Student: The target is a DUF5615 domain-containing protein from Alphaproteobacteria: MLRLLLDECLSPTLVARAQARGVDATHVRFLGKAGYQDYNLIDIILAGEYCFVTNNARDFLKLFAEVEWHDGLVIILPQTRLAEQIVLFEAALDFVGGLDHTINRVVEVHSATDIRLSNLPPDELR

The starting minibinder is: NLPFVPASEQRRYIPKTPEGRRLLEEKRSYRRQNLAAADRLEATSAGSPGGRAEKARLRAEIARLKRQFFRALQQLLRVLKRQDQ

Folding the sequences together gives this model.
């Protein structure tokens, strides 16, 4: 079951967009975790079994590379205003909604039409 | 409840005892089984005969293996703490 947690850098209004598509979603602000340091937030993400959505690639790729099991990381790479952020997020929802699972997967959104899937940590049996 | 292990404790491990090595392999085996179930889940069409039921079974299997993985990891960490004393 896909459960999204949106990072502070993303608009809380995106939660309604996910919910309109039948996706269980929340935002760090609604959990009272806005302003948490990344190293404290990772444990909340993992314990909650969230697929995490952020535009902070560097910090979260590093943190997720150190865990053996996570429920997915979605990176919206362009730093944009809300209107474009909505377009990118909805493209990400369509892409992720087409996946049967997100276990140890990273979804990188370079544009609404350029979304890349990879494993992190790498799966040796693939 | 899912057995929880903080991210800072989910690192590469170097066990020095037979018990530690066994627990490490057990944890790795659960992860490999989980990956195989995930691959089969993707290979199973919901539109095929029995496909929805098979996907439901695979999702339950994935959840069970996740619990077993984290239990093995917790036990391994206890063994590792003992060998580092």
């Amino acid at each position: 079951m896909l459960r999204l947690l949106l990072d502070e850098c993303l608009s809380p209004t995106l939660v309604a967009r996910a919910q309109a598509r039948g996706v269980d979603a929340t935002h760090v602000r609604f959990l009272g975790k806005a302003g948490y340091q990344d190293y404290n937030l990772i444990d909340i993400i993992l314990a909650g079994e969230y697929c995490f959505v952020t535009n902070n690639a560097r910090d979260f790729l590093k943190l997720f590379a150190e865990v053996e099991w996570h429920d997915g990381l979605v990176i919206i790479l362009p730093q944009t205003r809300l209107a474009e952020q909505i377009v990118l997020f909805e493209a990400a929802l369509d892409f992720v909604g087409g996946l049967d699972h997100t276990i140890n997967r990273v979804v990188e959104v370079h544009s609404a039409t350029d979304i890349r899937l990879s494993n992190l940590p790498p799966d040796e049996l693939r | 409840n899912l057995p929880f292990v903080p991210a800072s404790e989910q690192r590469r491990y170097i066990p020095k005892t037979p018990e530690g090595r066994r627990l490490l392999e057990e944890k790795r085996s659960y992860r490999r089984q989980n990956l195989a179930a995930a691959d089969r889940l993707e290979a199973t069409s919901a539109g095929s005969p029995g496909g929805r039921a098979e996907k439901a079974r695979l999702r339950a299997e994935i959840a069970r293996l996740k619990r077993q993985f984290f239990r093995a990891l917790q036990q391994l960490l206890r063994v590792l703490k003992r060998q580092d004393q």

Where do they meet?

Tutor: Mostly on the target's loops. Binder helices 2 and 3 surround target E68 and W69, and helix 2 also reaches target D100, H101, R105 and R126. The binder's N-terminal loop and helix 1 lie near a target helix carrying I42 and D43. All structures and shifts in binding here come from computation, not measurement.

Student: What does R31E do in binder helix 2?

Tutor: Predicted affinity is much lower. R31 hydrogen-bonds to the backbone of target E68. Glutamate touches target W69 but puts a negative charge beside E68, and the pose shifts, plausibly through repulsion. The start remains the running best.

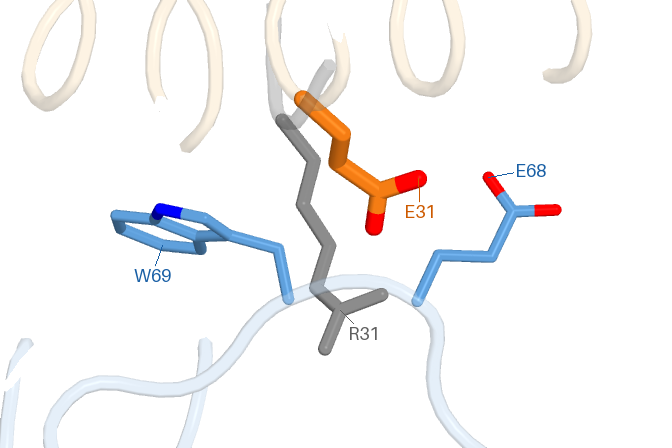
R31E near target E68 and W69, with the old binder laid onto the new pose, the old side chain gray, the new orange and target residues blue. In every panel, a dashed line is a polar contact in that particular model; the discussion ignores those that don't recur across predictions.

Student: And L35F, a turn along that helix?

Tutor: It is computed to be favorable and becomes the running best. L35 has no consistent partner, whereas phenylalanine rests against target N104 and R126, perhaps thanks to its broader surface. Binder R11 also gains a salt bridge to target E66.

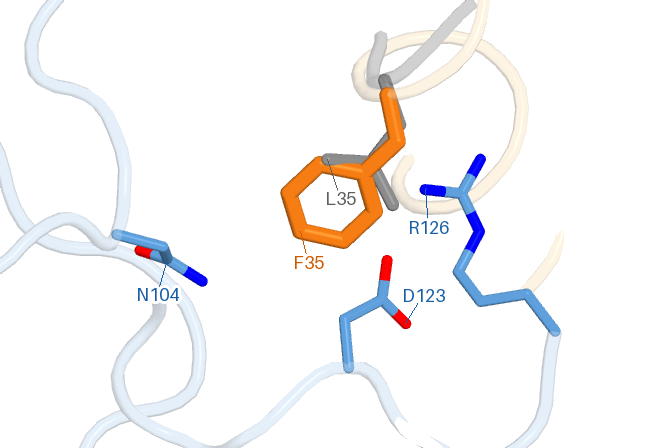
L35F beside target N104, D123 and R126.

Student: How does F69K fare in helix 3?

Tutor: It is computed to be strongly unfavorable. Binder F69 lies against target E68 and W69, and lysine probably replaces that aromatic packing poorly. The candidate has no reliable pose, so its new contacts are unknown.

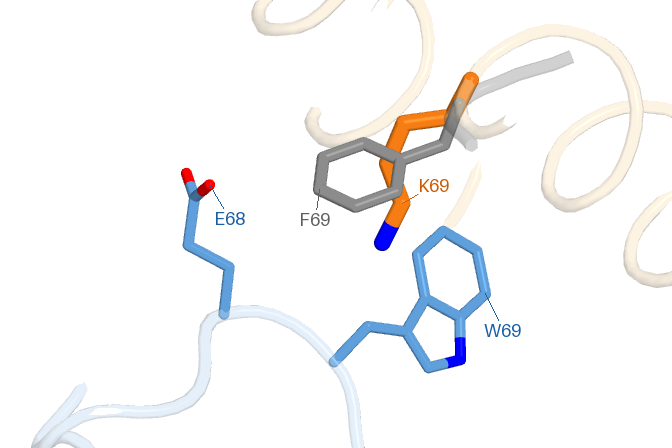
F69K laid onto the earlier pose, with target E68 and W69.

Student: What about N34R/A38H in helix 2?

Tutor: Predicted affinity is far lower. Binder N34 touches target W69, and binder A38 touches target H101. Larger side chains may crowd these loops, but the new pose is uncertain and neither change is isolated.

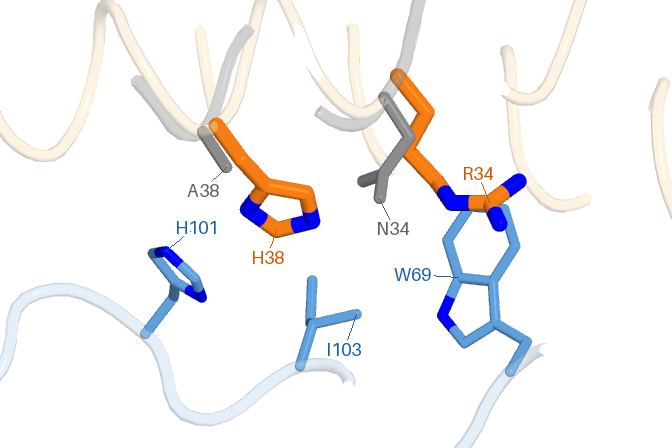
N34R/A38H on the earlier pose, near target W69, H101 and I103.

Student: Suppose the candidate is E42R/L65V/F69V?

Tutor: That is computed to be highly unfavorable, with no dependable pose. Binder E42 forms a salt bridge with target R105, which arginine would likely repel. In helix 3, L65 only grazes target W69, but F69V removes a ring lying against it. The blame can't be apportioned.

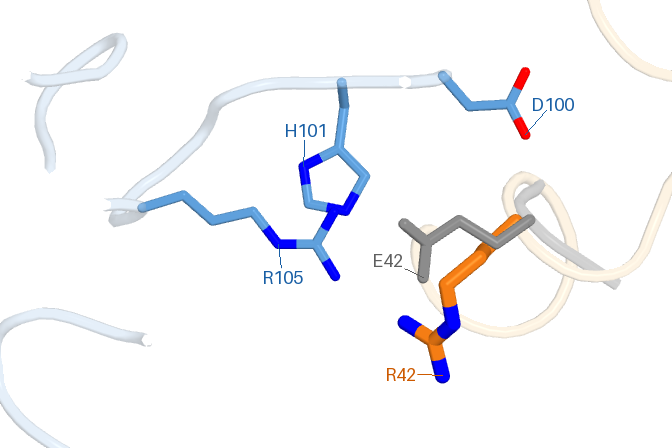
E42R on the earlier pose, with target D100, H101 and R105.

Student: What happens with K27E/L41Y, both in helix 2?

Tutor: Predicted affinity is much lower, and the binder can't be placed with confidence. K27E reverses a charge paired with target E68, while L41Y puts a bulky ring where leucine meets target D100. Repulsion, crowding or both could be responsible.

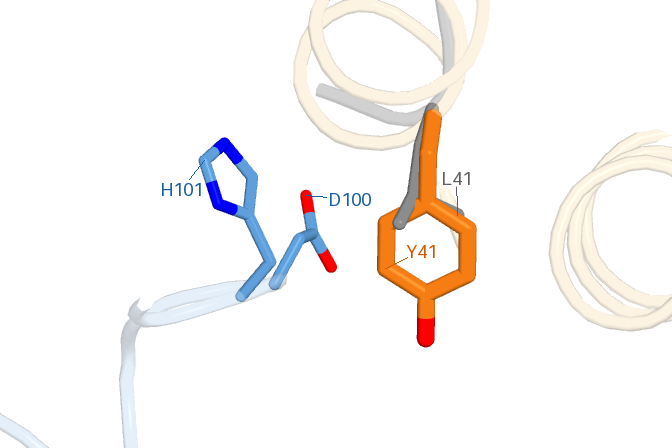
L41Y on the earlier pose, beside target D100 and H101.

Student: And N34F alone?

Tutor: Predicted affinity is about the same, so the running best stands. The ring keeps the contact with target W69 and adds target I103, but binder F35 loses target N104. The gain and loss may cancel.

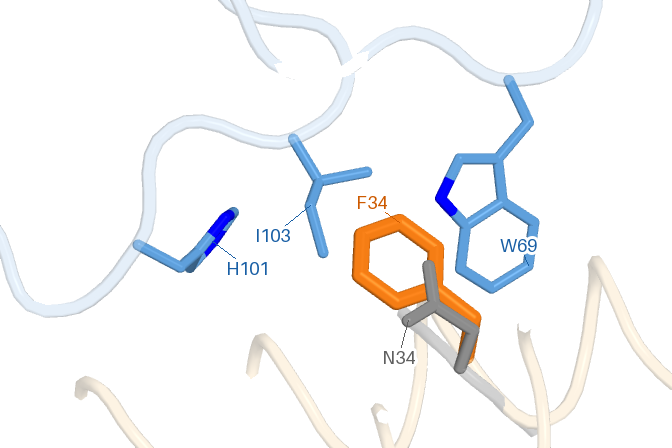
N34F among target W69, H101 and I103.

Student: How about P6K/E42Y?

Tutor: The pair is computed to be very unfavorable, and no trustworthy pose emerges. P6, in the binder's N-terminal loop, only brushes target D43. Tyrosine cannot replace binder E42's salt bridge to target R105, a plausible cause, though losing proline's rigidity could also matter.

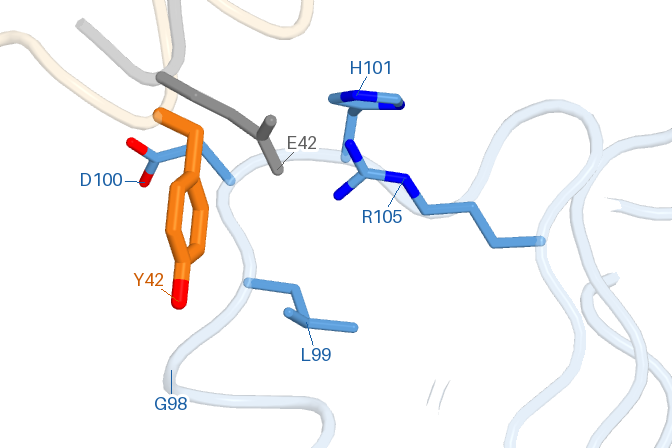
E42Y with target G98, L99, D100, H101 and R105.

Student: What does R31Y/E42D give?

Tutor: Essentially unchanged predicted affinity, so it isn't kept. Y31 preserves the hydrogen bond to target E68's backbone, lies against target W69 and R126, and hydrogen-bonds to target N104. D42 retains the salt bridge to target R105, though it sits near the like charge of target D100. Preserving the original polar links may be why the pair is tolerated.

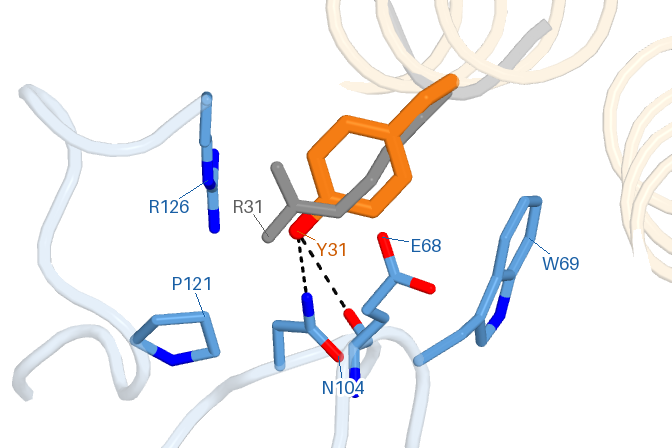
R31Y amid target E68, W69, N104, P121 and R126.

Student: What about F4W/N34A/F35L?

Tutor: Predicted affinity is higher, making this the running best. In the binder's loop, F4 touches target D43, L46 and A47; W4 spans target I42, D43, L46 and V67. A34 still meets target W69, while the restored L35 only skims the target. The larger ring plausibly suits that mostly hydrophobic patch, but no candidate isolates it.

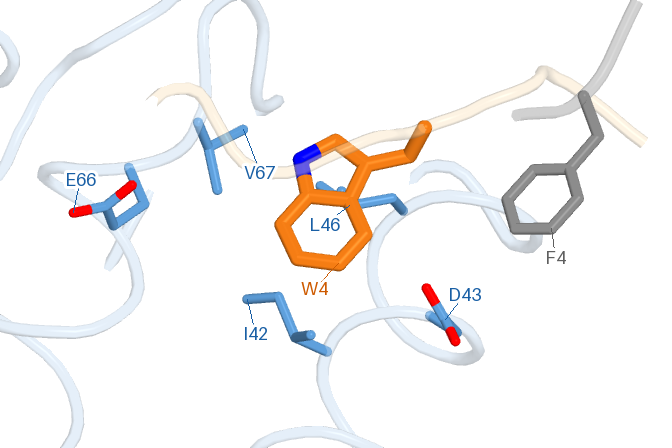
F4W with target I42, D43, L46, E66 and V67, the old binder laid onto the new pose.

Student: And L35W/L41N on that background?

Tutor: It is computed to be strongly unfavorable. W35 spreads over target W69, I103, N104 and R126 and hydrogen-bonds to target D123. However, N41 hardly reaches target D100, which leucine rests on, and binder R59 loses its salt bridge there. Those losses may outweigh the added contacts, or tryptophan may fit poorly.

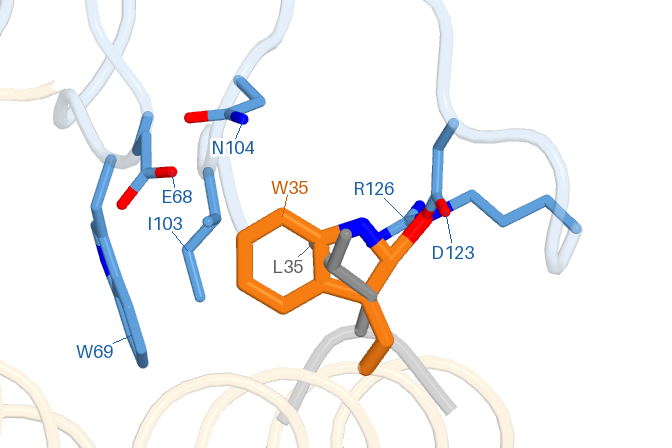
L35W among target E68, W69, I103, N104, D123 and R126.

Student: How does R28A/A34G do in helix 2?

Tutor: It is computed to be favorable and is carried forward as the running best. Neither residue at binder position 28 has a stable target contact, and glycine touches target W69 less than alanine does, so local contacts don't explain it. Farther away, binder W4 gains target Y39 and E66, plus a hydrogen bond from its backbone to target D43.

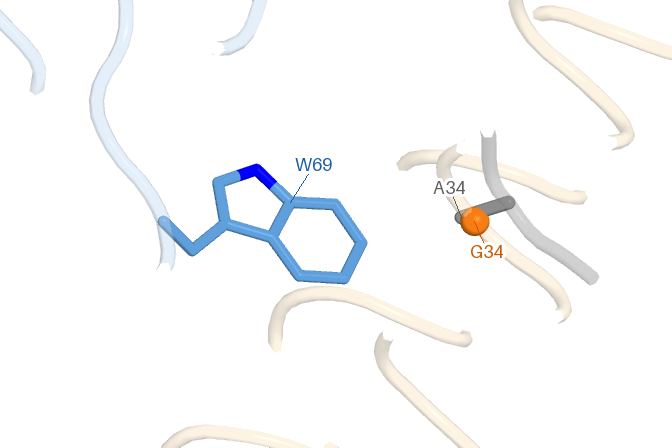
A34G next to target W69.

Student: What comes of K27Q/F69H/L73M?

Tutor: Much lower predicted affinity. Q27 gives up the salt bridge to target E68, H69 keeps target W69 but leaves E68, and M73, in helix 3, loses a marginal touch on E68. Binder R31 gains a salt bridge to that glutamate, apparently too little to compensate.

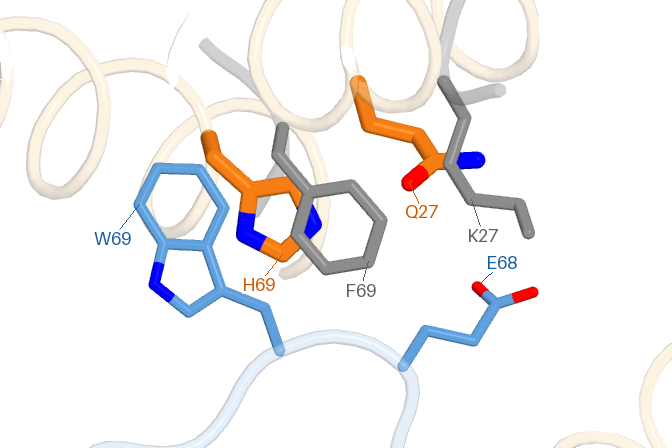
K27Q/F69H beside target E68 and W69.

Student: And P6V/L35Q/L41N?

Tutor: Predicted affinity is far lower. In the running best, P6 rests on target Y39 and E66, L35 on target N104, D123 and R126, and L41 on target D100. Making both leucines polar may weaken that packing, but without a credible new pose the cause stays open.

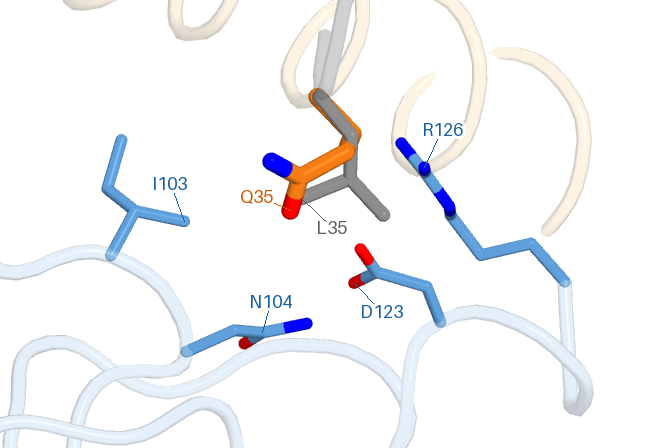
L35Q near target I103, N104, D123 and R126.

Student: What does F69R do?

Tutor: It is computed to be unfavorable. Arginine still touches target W69 and forms a salt bridge with target E68, yet binder Q10 loses its hydrogen bond to E68, and binder W4 and P6 leave target Y39. Phenylalanine's flat, nonpolar face seems to suit this spot better than a complementary charge.

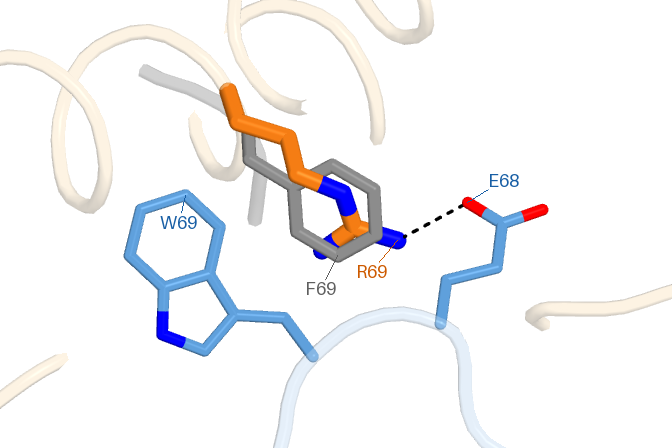
F69R with target E68 and W69.

Student: How about D39T in helix 2?

Tutor: Predicted affinity hardly moves, and the change isn't kept. Threonine loses the salt bridge to target R126, while binder R31 gains one with target E124. Either that compensates or the original pair contributes little.

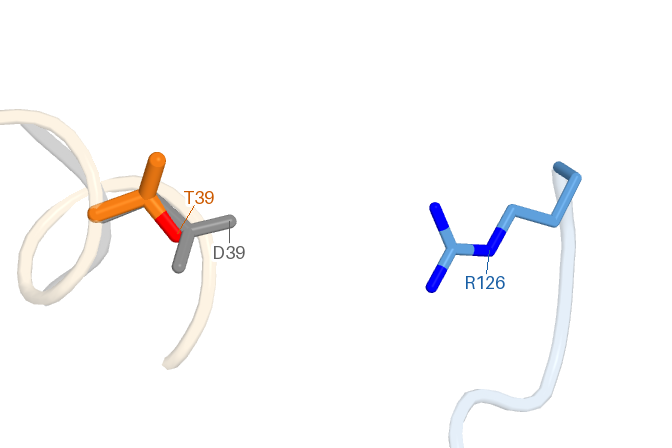
D39T beside target R126.

Student: Which design is best overall?

Tutor: The one carrying F4W/R28A/N34G relative to the start. Its predicted affinity is far higher than the start's, and its interface is modelled confidently: NLPWVPASEQRRYIPKTPEGRRLLEEKASYRRQGLAAADRLEATSAGSPGGRAEKARLRAEIARLKRQFFRALQQLLRVLKRQDQ

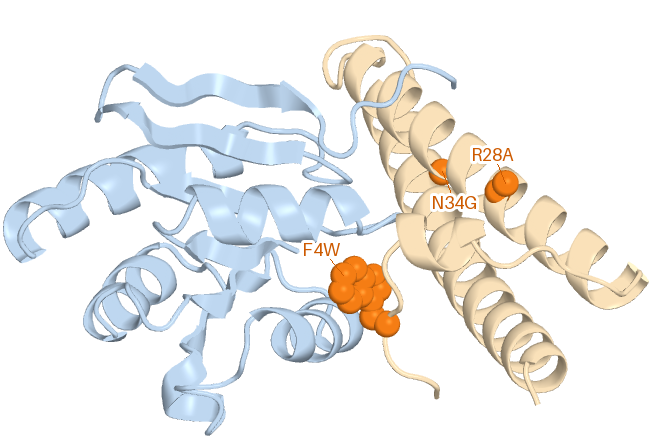
The final complex, with the target pale blue, the binder pale orange and side chains that differ from the start as orange spheres.

Student: So what does this target want from a binder?

Tutor: The predictions favor aromatic packing around target W69, supplied by binder F69 and F70; every candidate replacing F69 fares worse. At target E68, they favor a positive binder K27 and a hydrogen-bond donor at position 31, arginine or possibly tyrosine. Near target D100 and R105, they favor leucine at binder position 41 and an acid at 42, and on the patch around target I42, L46 and V67, tryptophan at binder position 4. The evidence for positions 4, 27, 41 and 42 comes only from combined changes.

Binder position 35 accepts leucine or phenylalanine. Small residues at 34 accompany predicted gains, although phenylalanine is tolerated, and binder D39 appears dispensable. The predictions argue against acids facing target E68, a positive charge facing target R105, and trading the binder's nonpolar packing residues for polar ones, even when a new salt bridge results.